The target is D,D-heptose 1,7-bisphosphate phosphatase from a Nitrospirota bacterium.

Target sequence: MLMGSCLYKNVTVFLDRDGTLNHDIGYLTSPEELILFDGVLEAIARLKESGSRLVLVTNQSAIGRGQMNLADLERIHRHLADMLLTKGIRFDGIFFCPHHPDAGCYCRKPNPGLIEQAVSRLGVDVRRSYVVGDKCIDMELAQNVGAIGVLVTTSLFSREALRAIEAGRLRVEKVAATLLEAADWIIHDVRHRVWA

Starting minibinder: MKTEKEIKIEELKKEIKEEIKKNGDKINSEELLELIEELLELVGISLEDIVDKLADNGYKISSDDFLAYLKKMTQEAWQIMINYIDKH

The two are predicted to dock like this:
Amino acid sequence: MLMGSCLYKNVTVFLDRDGTLNHDIGYLTSPEELILFDGVLEAIARLKESGSRLVLVTNQSAIGRGQMNLADLERIHRHLADMLLTKGIRFDGIFFCPHHPDAGCYCRKPNPGLIEQAVSRLGVDVRRSYVVGDKCIDMELAQNVGAIGVLVTTSLFSREALRAIEAGRLRVEKVAATLLEAADWIIHDVRHRVWA
Amino acid sequence: MKTEKEIKIEELKKEIKEEIKKNGDKINSEELLELIEELLELVGISLEDIVDKLADNGYKISSDDFLAYLKKMTQEAWQIMINYIDKH
Repeated sequence: MLMGSCLYKNVTVFLDRDGTLNHDIGYLTSPEELILFDGVLEAIARLKESGSRLVLVTNQSAIGRGQMNLADLERIHRHLADMLLTKGIRFDGIFFCPHHPDAGCYCRKPNPGLIEQAVSRLGVDVRRSYVVGDKCIDMELAQNVGAIGVLVTTSLFSREALRAIEAGRLRVEKVAATLLEAADWIIHDVRHRVWA
Repeated sequence: MKTEKEIKIEELKKEIKEEIKKNGDKINSEELLELIEELLELVGISLEDIVDKLADNGYKISSDDFLAYLKKMTQEAWQIMINYIDKH
């Protein structure tokens, strides 16, 4: 039986993109618009170095709305990947919902479809997983799949999530001011949590 | 028959409309945001849904700049938001 670092294996951190990694500008459609928050590359590097898998899960309705196409999104995510490579880091998976919100699809967060794709493709154990995001939908996604929710207060949209937590409508394991704070908390939590 | 909730929704719509009429620097953007957030909570709509709906209609808004945007909010942008809310 593997001890220590093997118990750390099979931990997955699901990351939202807009408002969590990068400034949320409403329909980011080109690589030059992708501006990371300070400390994001360091946060991601710490998570990866600790042994976690990193999986991007993002709603990209700009595609379904006709504001950009799949090739545009591929260029944006290639640019993001290039930034991560400056730290020697790669995402283990990238999953996105391209649909208009009215499409009734299963992949738009907080529906579990993107995480189910990660389970199918990567063998993710959702019970050993964290969902990090700035919006209610990210915390609802965590709740819907039984993952650990971590809210970052990096955008205006976190105000609604904070009110929902206060009112008892939303349960979150950690509220962090930055992705770096969230990353350090996750690393500590993985080492100290009694896993089922 | 109007419930207390429906009455409060109509009062919030009126208050928001009156604040938006002030134009520019006279708009209290923090108060306006609070009114909008209270309205959205009553109807069960997220601010992200509103931002997305506004962007569909050409009003692209960065979350970093949202308070600044509220000082420039037009009656047309307000009407787009209200039409969306009324579907809920």

All structures and binding outcomes here are computed predictions, not measurements.

## Design 1: E48Q and S63A

In the starting binder, E48 rests against the target's K135 and F157. S63 also touches F157 and makes a backbone hydrogen bond with target D24. Together, E48Q and S63A are predicted to weaken binding. The variant cannot be placed reliably on the target, so its contacts offer no explanation, and the starting design remains the current lead.

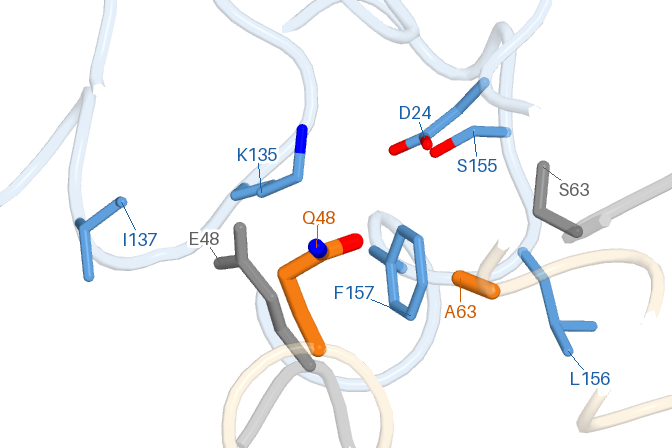
E48Q and S63A on the starting pose near target D24, K135 and F157, with old side chains gray, new ones orange and target residues blue. These views use one predicted model apiece and draw its polar contacts as dashes; a bond that most other predictions lack is treated as absent in the text.

## Design 2: S62G and D64H

Binder loop residue S62 hydrogen-bonds to target D24's backbone and touches I25, while D64 hydrogen-bonds to target H23. With S62G and D64H, predicted binding is stronger, making this the current lead.

G62 only grazes the target, but H64 keeps the H23 bond and adds a backbone bond to D24. Neighboring binder S63 gains bonds to D24 too. Removing a negative charge and a side chain may let this segment settle closer to the acidic D24.

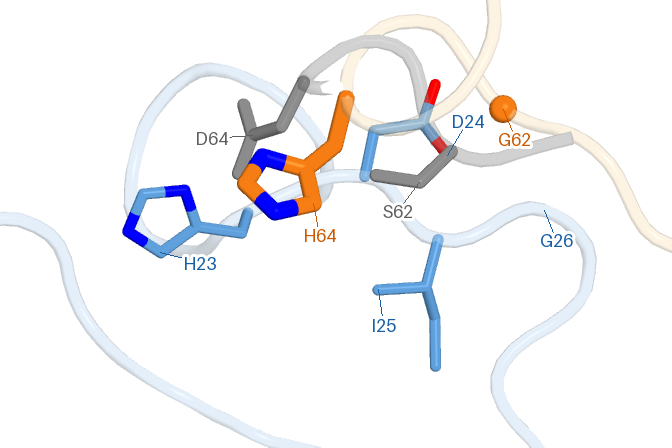
S62G and D64H beside target H23, D24, I25 and G26.

## Design 3: E37Y, L47T and L67F

The binder's E37 forms salt bridges with target R159 and R163, while L47 and L67 lean on target F157 and L156, respectively. The combination of E37Y, L47T and L67F is predicted to be strongly deleterious and is dropped. No dependable pose emerges. Reshaping both leucines may spoil the hydrophobic fit, but no mutation can be singled out.

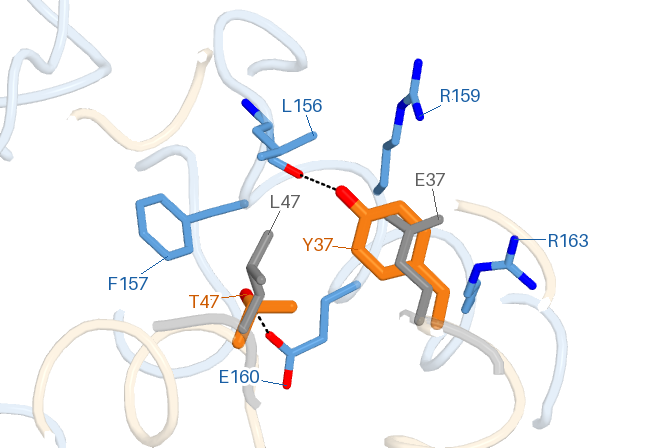
E37Y and L47T near target L156, F157, R159 and R163.

## Design 4: E48N and D52W

On the binder's third helix, E48 touches target K135 and F157, and D52 pairs with target R65 and R108. Predicted binding is reduced by E48N and D52W, so the current lead stands. N48 retains only F157, and W52 lies against target G26, Y27 and R65. The added bulk probably cannot make up for the lost salt bridges.

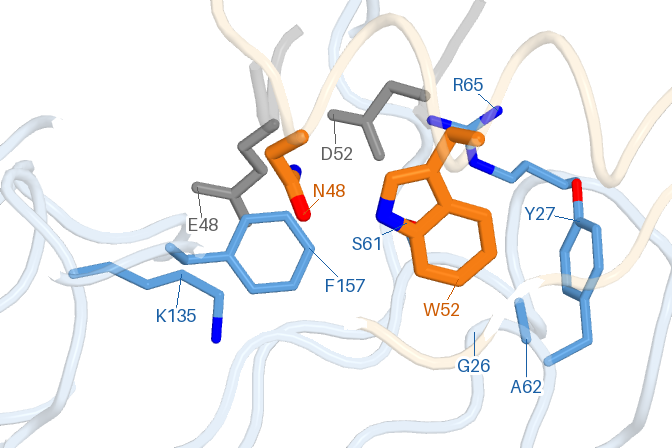
E48N and D52W with target G26, Y27, R65, K135 and F157.

## Design 5: L33F and E37L

On the second helix, binder L33 touches target L156, and E37 pairs with target R159 and R163. L33F with E37L is predicted to be beneficial, and both carry forward.

F33 spans L156 and R159, while L37 rests against R163. The binder's E30 now pairs with R159, and its E34 with both arginines. The gain may come from covering the arginines' hydrocarbon stems while nearby acids satisfy their charged tips.

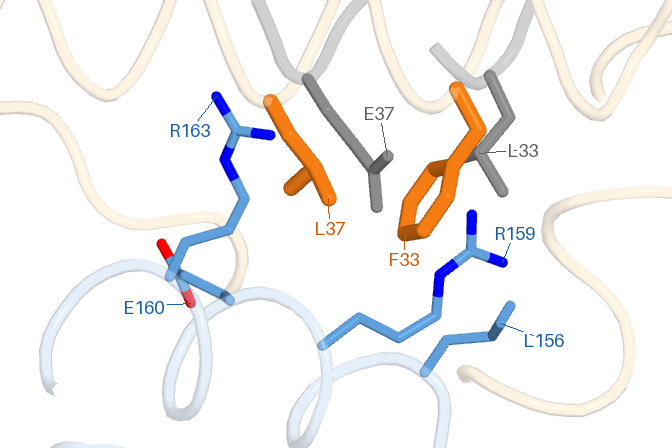
L33F and E37L against target L156, R159 and R163.

## Design 6: F33W and D56Y

Binder F33 sits against target L156 and R159. D56 pairs with target R65 and hydrogen-bonds to H100, though it lies near the like-charged D102. After F33W and D56Y, predicted binding is far weaker, and neither is kept. The binder shifts, leaving W33 without lasting contact and Y56 just brushing target Y27. Either excess bulk or the lost salt bridge could be responsible.

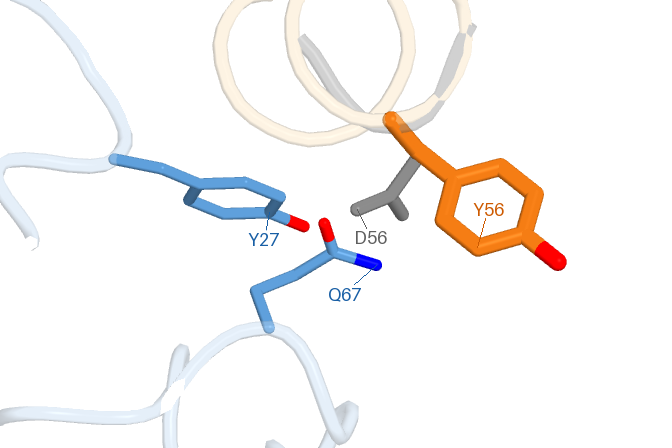
D56Y near target Y27 and Q67, with the old binder laid onto the new pose.

## Design 7: E48Q

In the current lead, binder E48 forms a salt bridge with target R108. On its own, E48Q is predicted to strengthen binding and is adopted. Q48 gives up that bridge and lies against target F157, where a neutral side chain of the same length may be more comfortable. Design 1 also had this mutation, so its partner or the earlier background presumably mattered there.

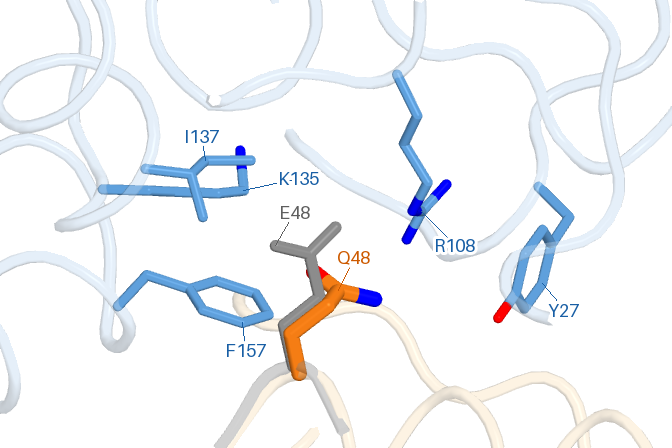
E48Q among target R108, K135 and F157.

## Design 8: E34D, V51M and A55N

The binder's E34 bridges target R159 and R163, while V51 and A55 touch target Y27. Predicted binding is improved with E34D, V51M and A55N, giving a new current lead.

D34 keeps only R159, M51 skims target F157, and N55 stays against Y27. Elsewhere, binder L37 reaches target E160, and binder D56 hydrogen-bonds to Y27 as D52 stops doing so. These exchanges don't clearly explain the gain.

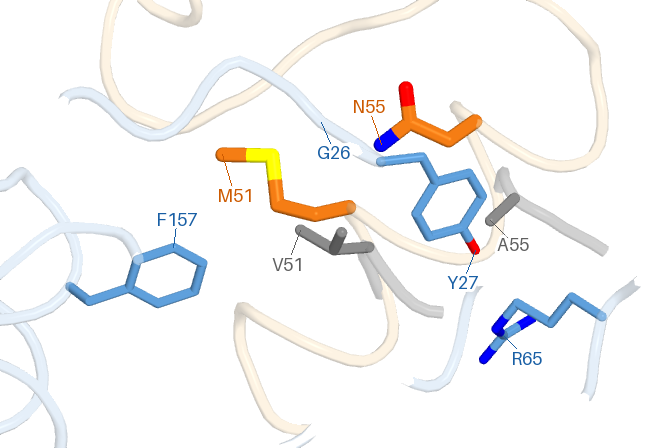
V51M and A55N near target Y27, R65 and F157.

## Design 9: D52T and G62L

Binder D52 holds a salt bridge with target R65, and G62 lies loosely along target D24, I25 and G26. D52T plus G62L is predicted to weaken binding greatly and is discarded. T52 touches Y27 instead of R65, L62 meets I25, and binder K60 loses its bonds to target Y27 and E33. Besides the lost charge pair, leucine may force the loop out of position.

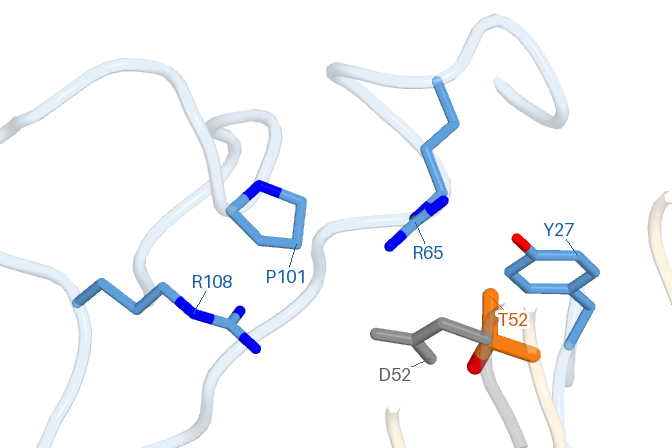
D52T with target Y27, R65, P101 and R108.

## Design 10: L47F, D52T and N55D

Binder L47 contacts target F157 and E160, D52 pairs with target R65, and N55 touches target Y27. L47F, D52T and N55D are collectively predicted to be deleterious, leaving the current lead in place.

F47 adds target L156, and D55 takes over the R65 salt bridge as T52 makes only glancing contacts. Binder D56 loses its Y27 bond, and K60 its bridge to target E33. Moving the acid along the helix may disturb this polar network.

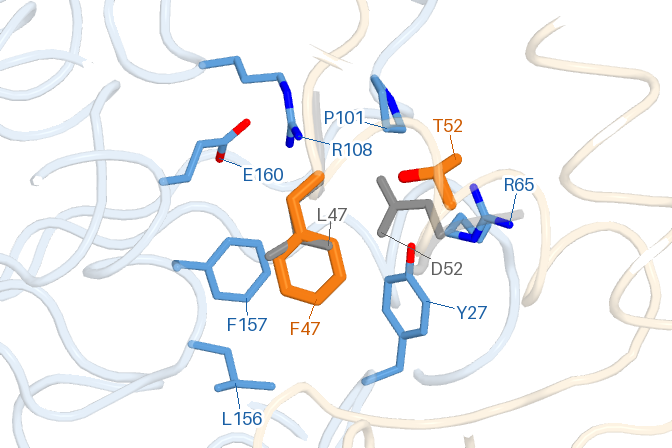
L47F and D52T near target Y27, R65, L156 and F157.

## Design 11: G24P and E30N

The binder's G24 sits in a loop with no persistent target contact, and E30 pairs with target R159. With G24P and E30N, predicted binding is essentially unchanged, so neither is retained. P24 stays off the interface, and N30 hydrogen-bonds to R159. A neutral partner may suffice while binder D34 supplies a charge.

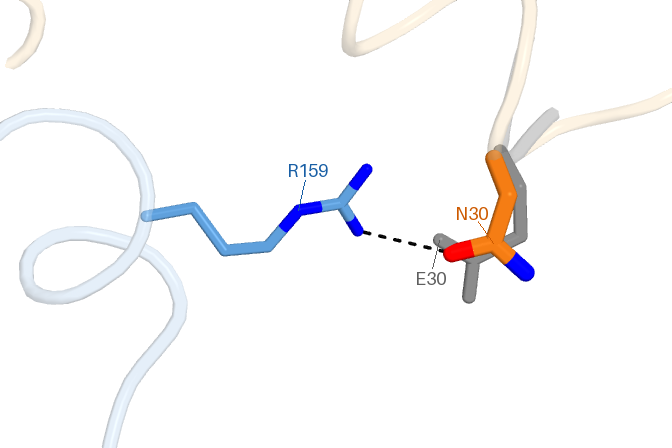
E30N beside target R159.

## Design 12: F33A

The ring of binder F33 covers target L156 and R159. F33A is predicted to weaken binding, so phenylalanine stays. Alanine scarcely reaches either residue, and binder L67 also loses touch with L156. The ring apparently fills space that a methyl group cannot.

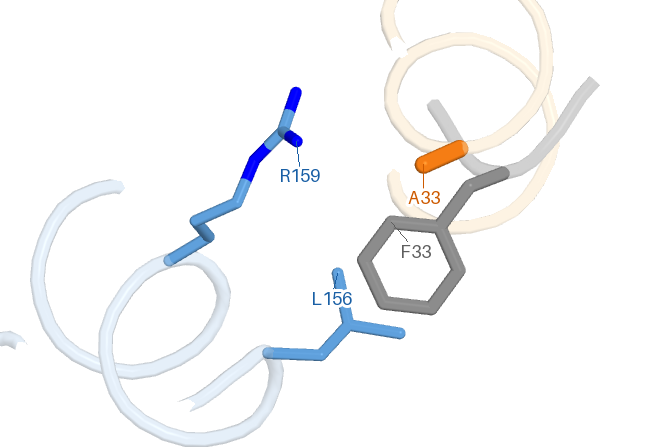
F33A facing target L156 and R159.

## Design 13: I61V

Binder loop residue I61 only brushes target I25 and G26. I61V is predicted to be neutral and is not carried forward. Valine makes the same faint contacts, suggesting that the extra carbon contributes little.

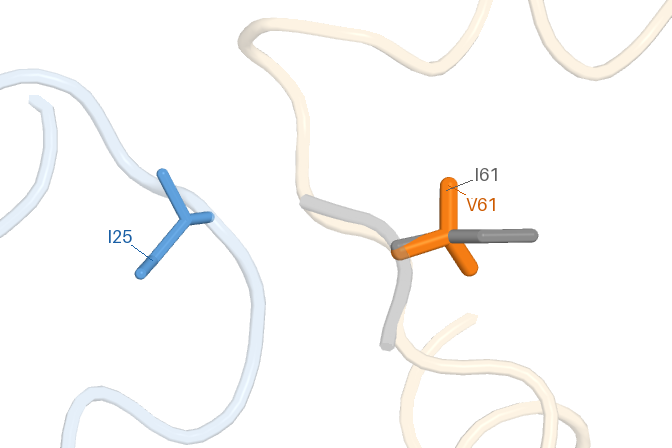
I61V next to target I25.

## Design 14: S63A

Binder S63 hydrogen-bonds to target D24 through both backbone and side chain, and touches target F157. Predicted binding is about the same with S63A, and the current lead is unchanged. A63 keeps the bond between backbones and nestles against D24 and F157, so the hydroxyl seems dispensable.

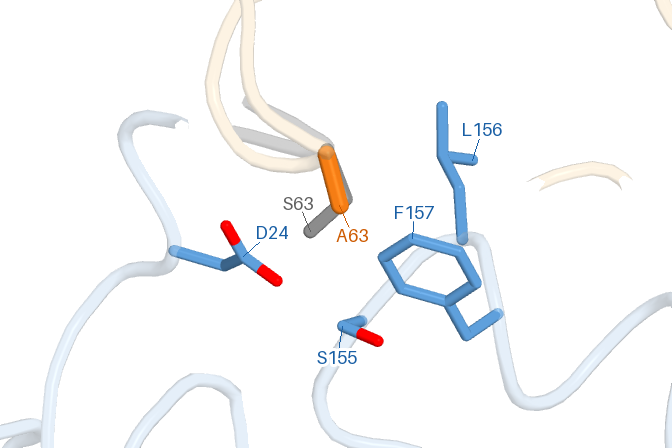
S63A with target D24 and F157.

## Design 15: L37F and K60S

Binder L37 lies across target R159, E160 and R163. K60 hydrogen-bonds to target Y27's backbone and pairs with target E33. L37F and K60S are predicted to reduce binding sharply and are set aside.

F37 touches the same residues as leucine, but binder D34 loses its R159 bridge, and S60 makes neither of lysine's bonds. Crowding by the ring and serine's short reach are both plausible causes.

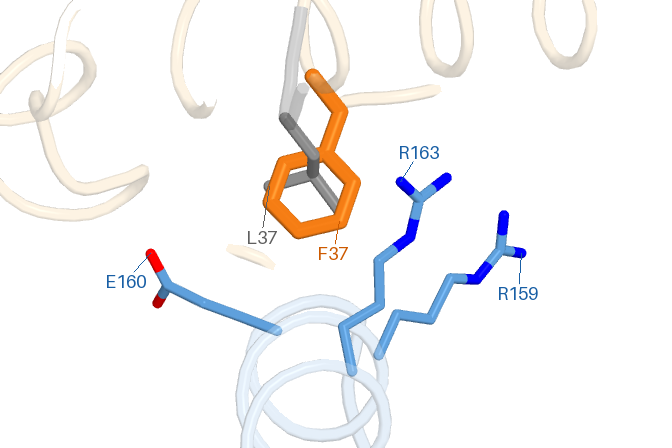
L37F against target R159, E160 and R163.

## Design 16: S29A, S63A and D86N

Binder S29 and D86 make no sustained target contact, while S63 touches target D24 and F157. Combining S29A, S63A and D86N is predicted to be neutral, and none is kept. A29 and N86 remain off the interface, and A63 again preserves the backbone bond to D24, which likely explains why so little changes.

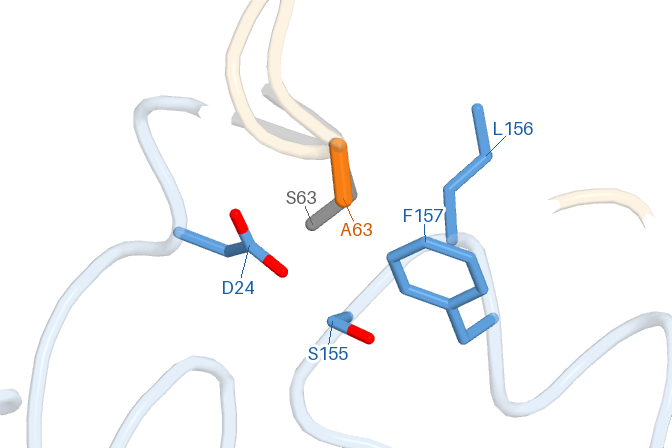
S63A near target D24, L156 and F157.

## What this target wants

Design 8 is the best overall, with far stronger predicted binding than the start and a confidently modelled interface. It carries L33F, E34D, E37L, E48Q, V51M, A55N, S62G and D64H.

Final sequence: MKTEKEIKIEELKKEIKEEIKKNGDKINSEELFDLILELLELVGISLQDIMDKLNDNGYKIGSHDFLAYLKKMTQEAWQIMINYIDKH

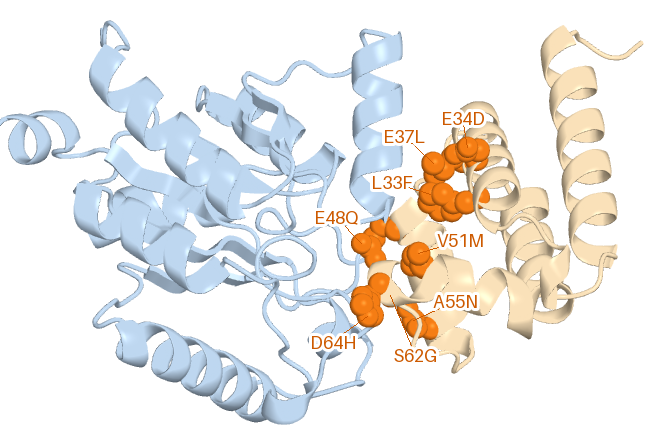
The final complex, with the target pale blue, the binder pale orange and mutated side chains as orange spheres.

The predictions favor hydrophobic cover for target L156, F157 and the stems of R159 and R163, supplied by binder F33, L37, L47, F66 and L67. Beside F157, glutamine is preferred to glutamate at binder position 48. Acids at binder positions 30, 34 and 41 meet target R159, R163 and R169, although position 30 also tolerates asparagine.

Around target Y27, R65 and E33, the predictions favor the polar network of binder D52, D56 and K60. Along target H23 and D24, they favor binder G62 and H64 together, with serine or alanine at 63 to preserve the backbone bond.

Avoid trimming binder F33 to alanine. Tryptophan at 33, aromatics at 37, leucine at 62, and replacing D52, D56 or K60 also look unfavorable in the predictions, though each was tried only alongside other mutations.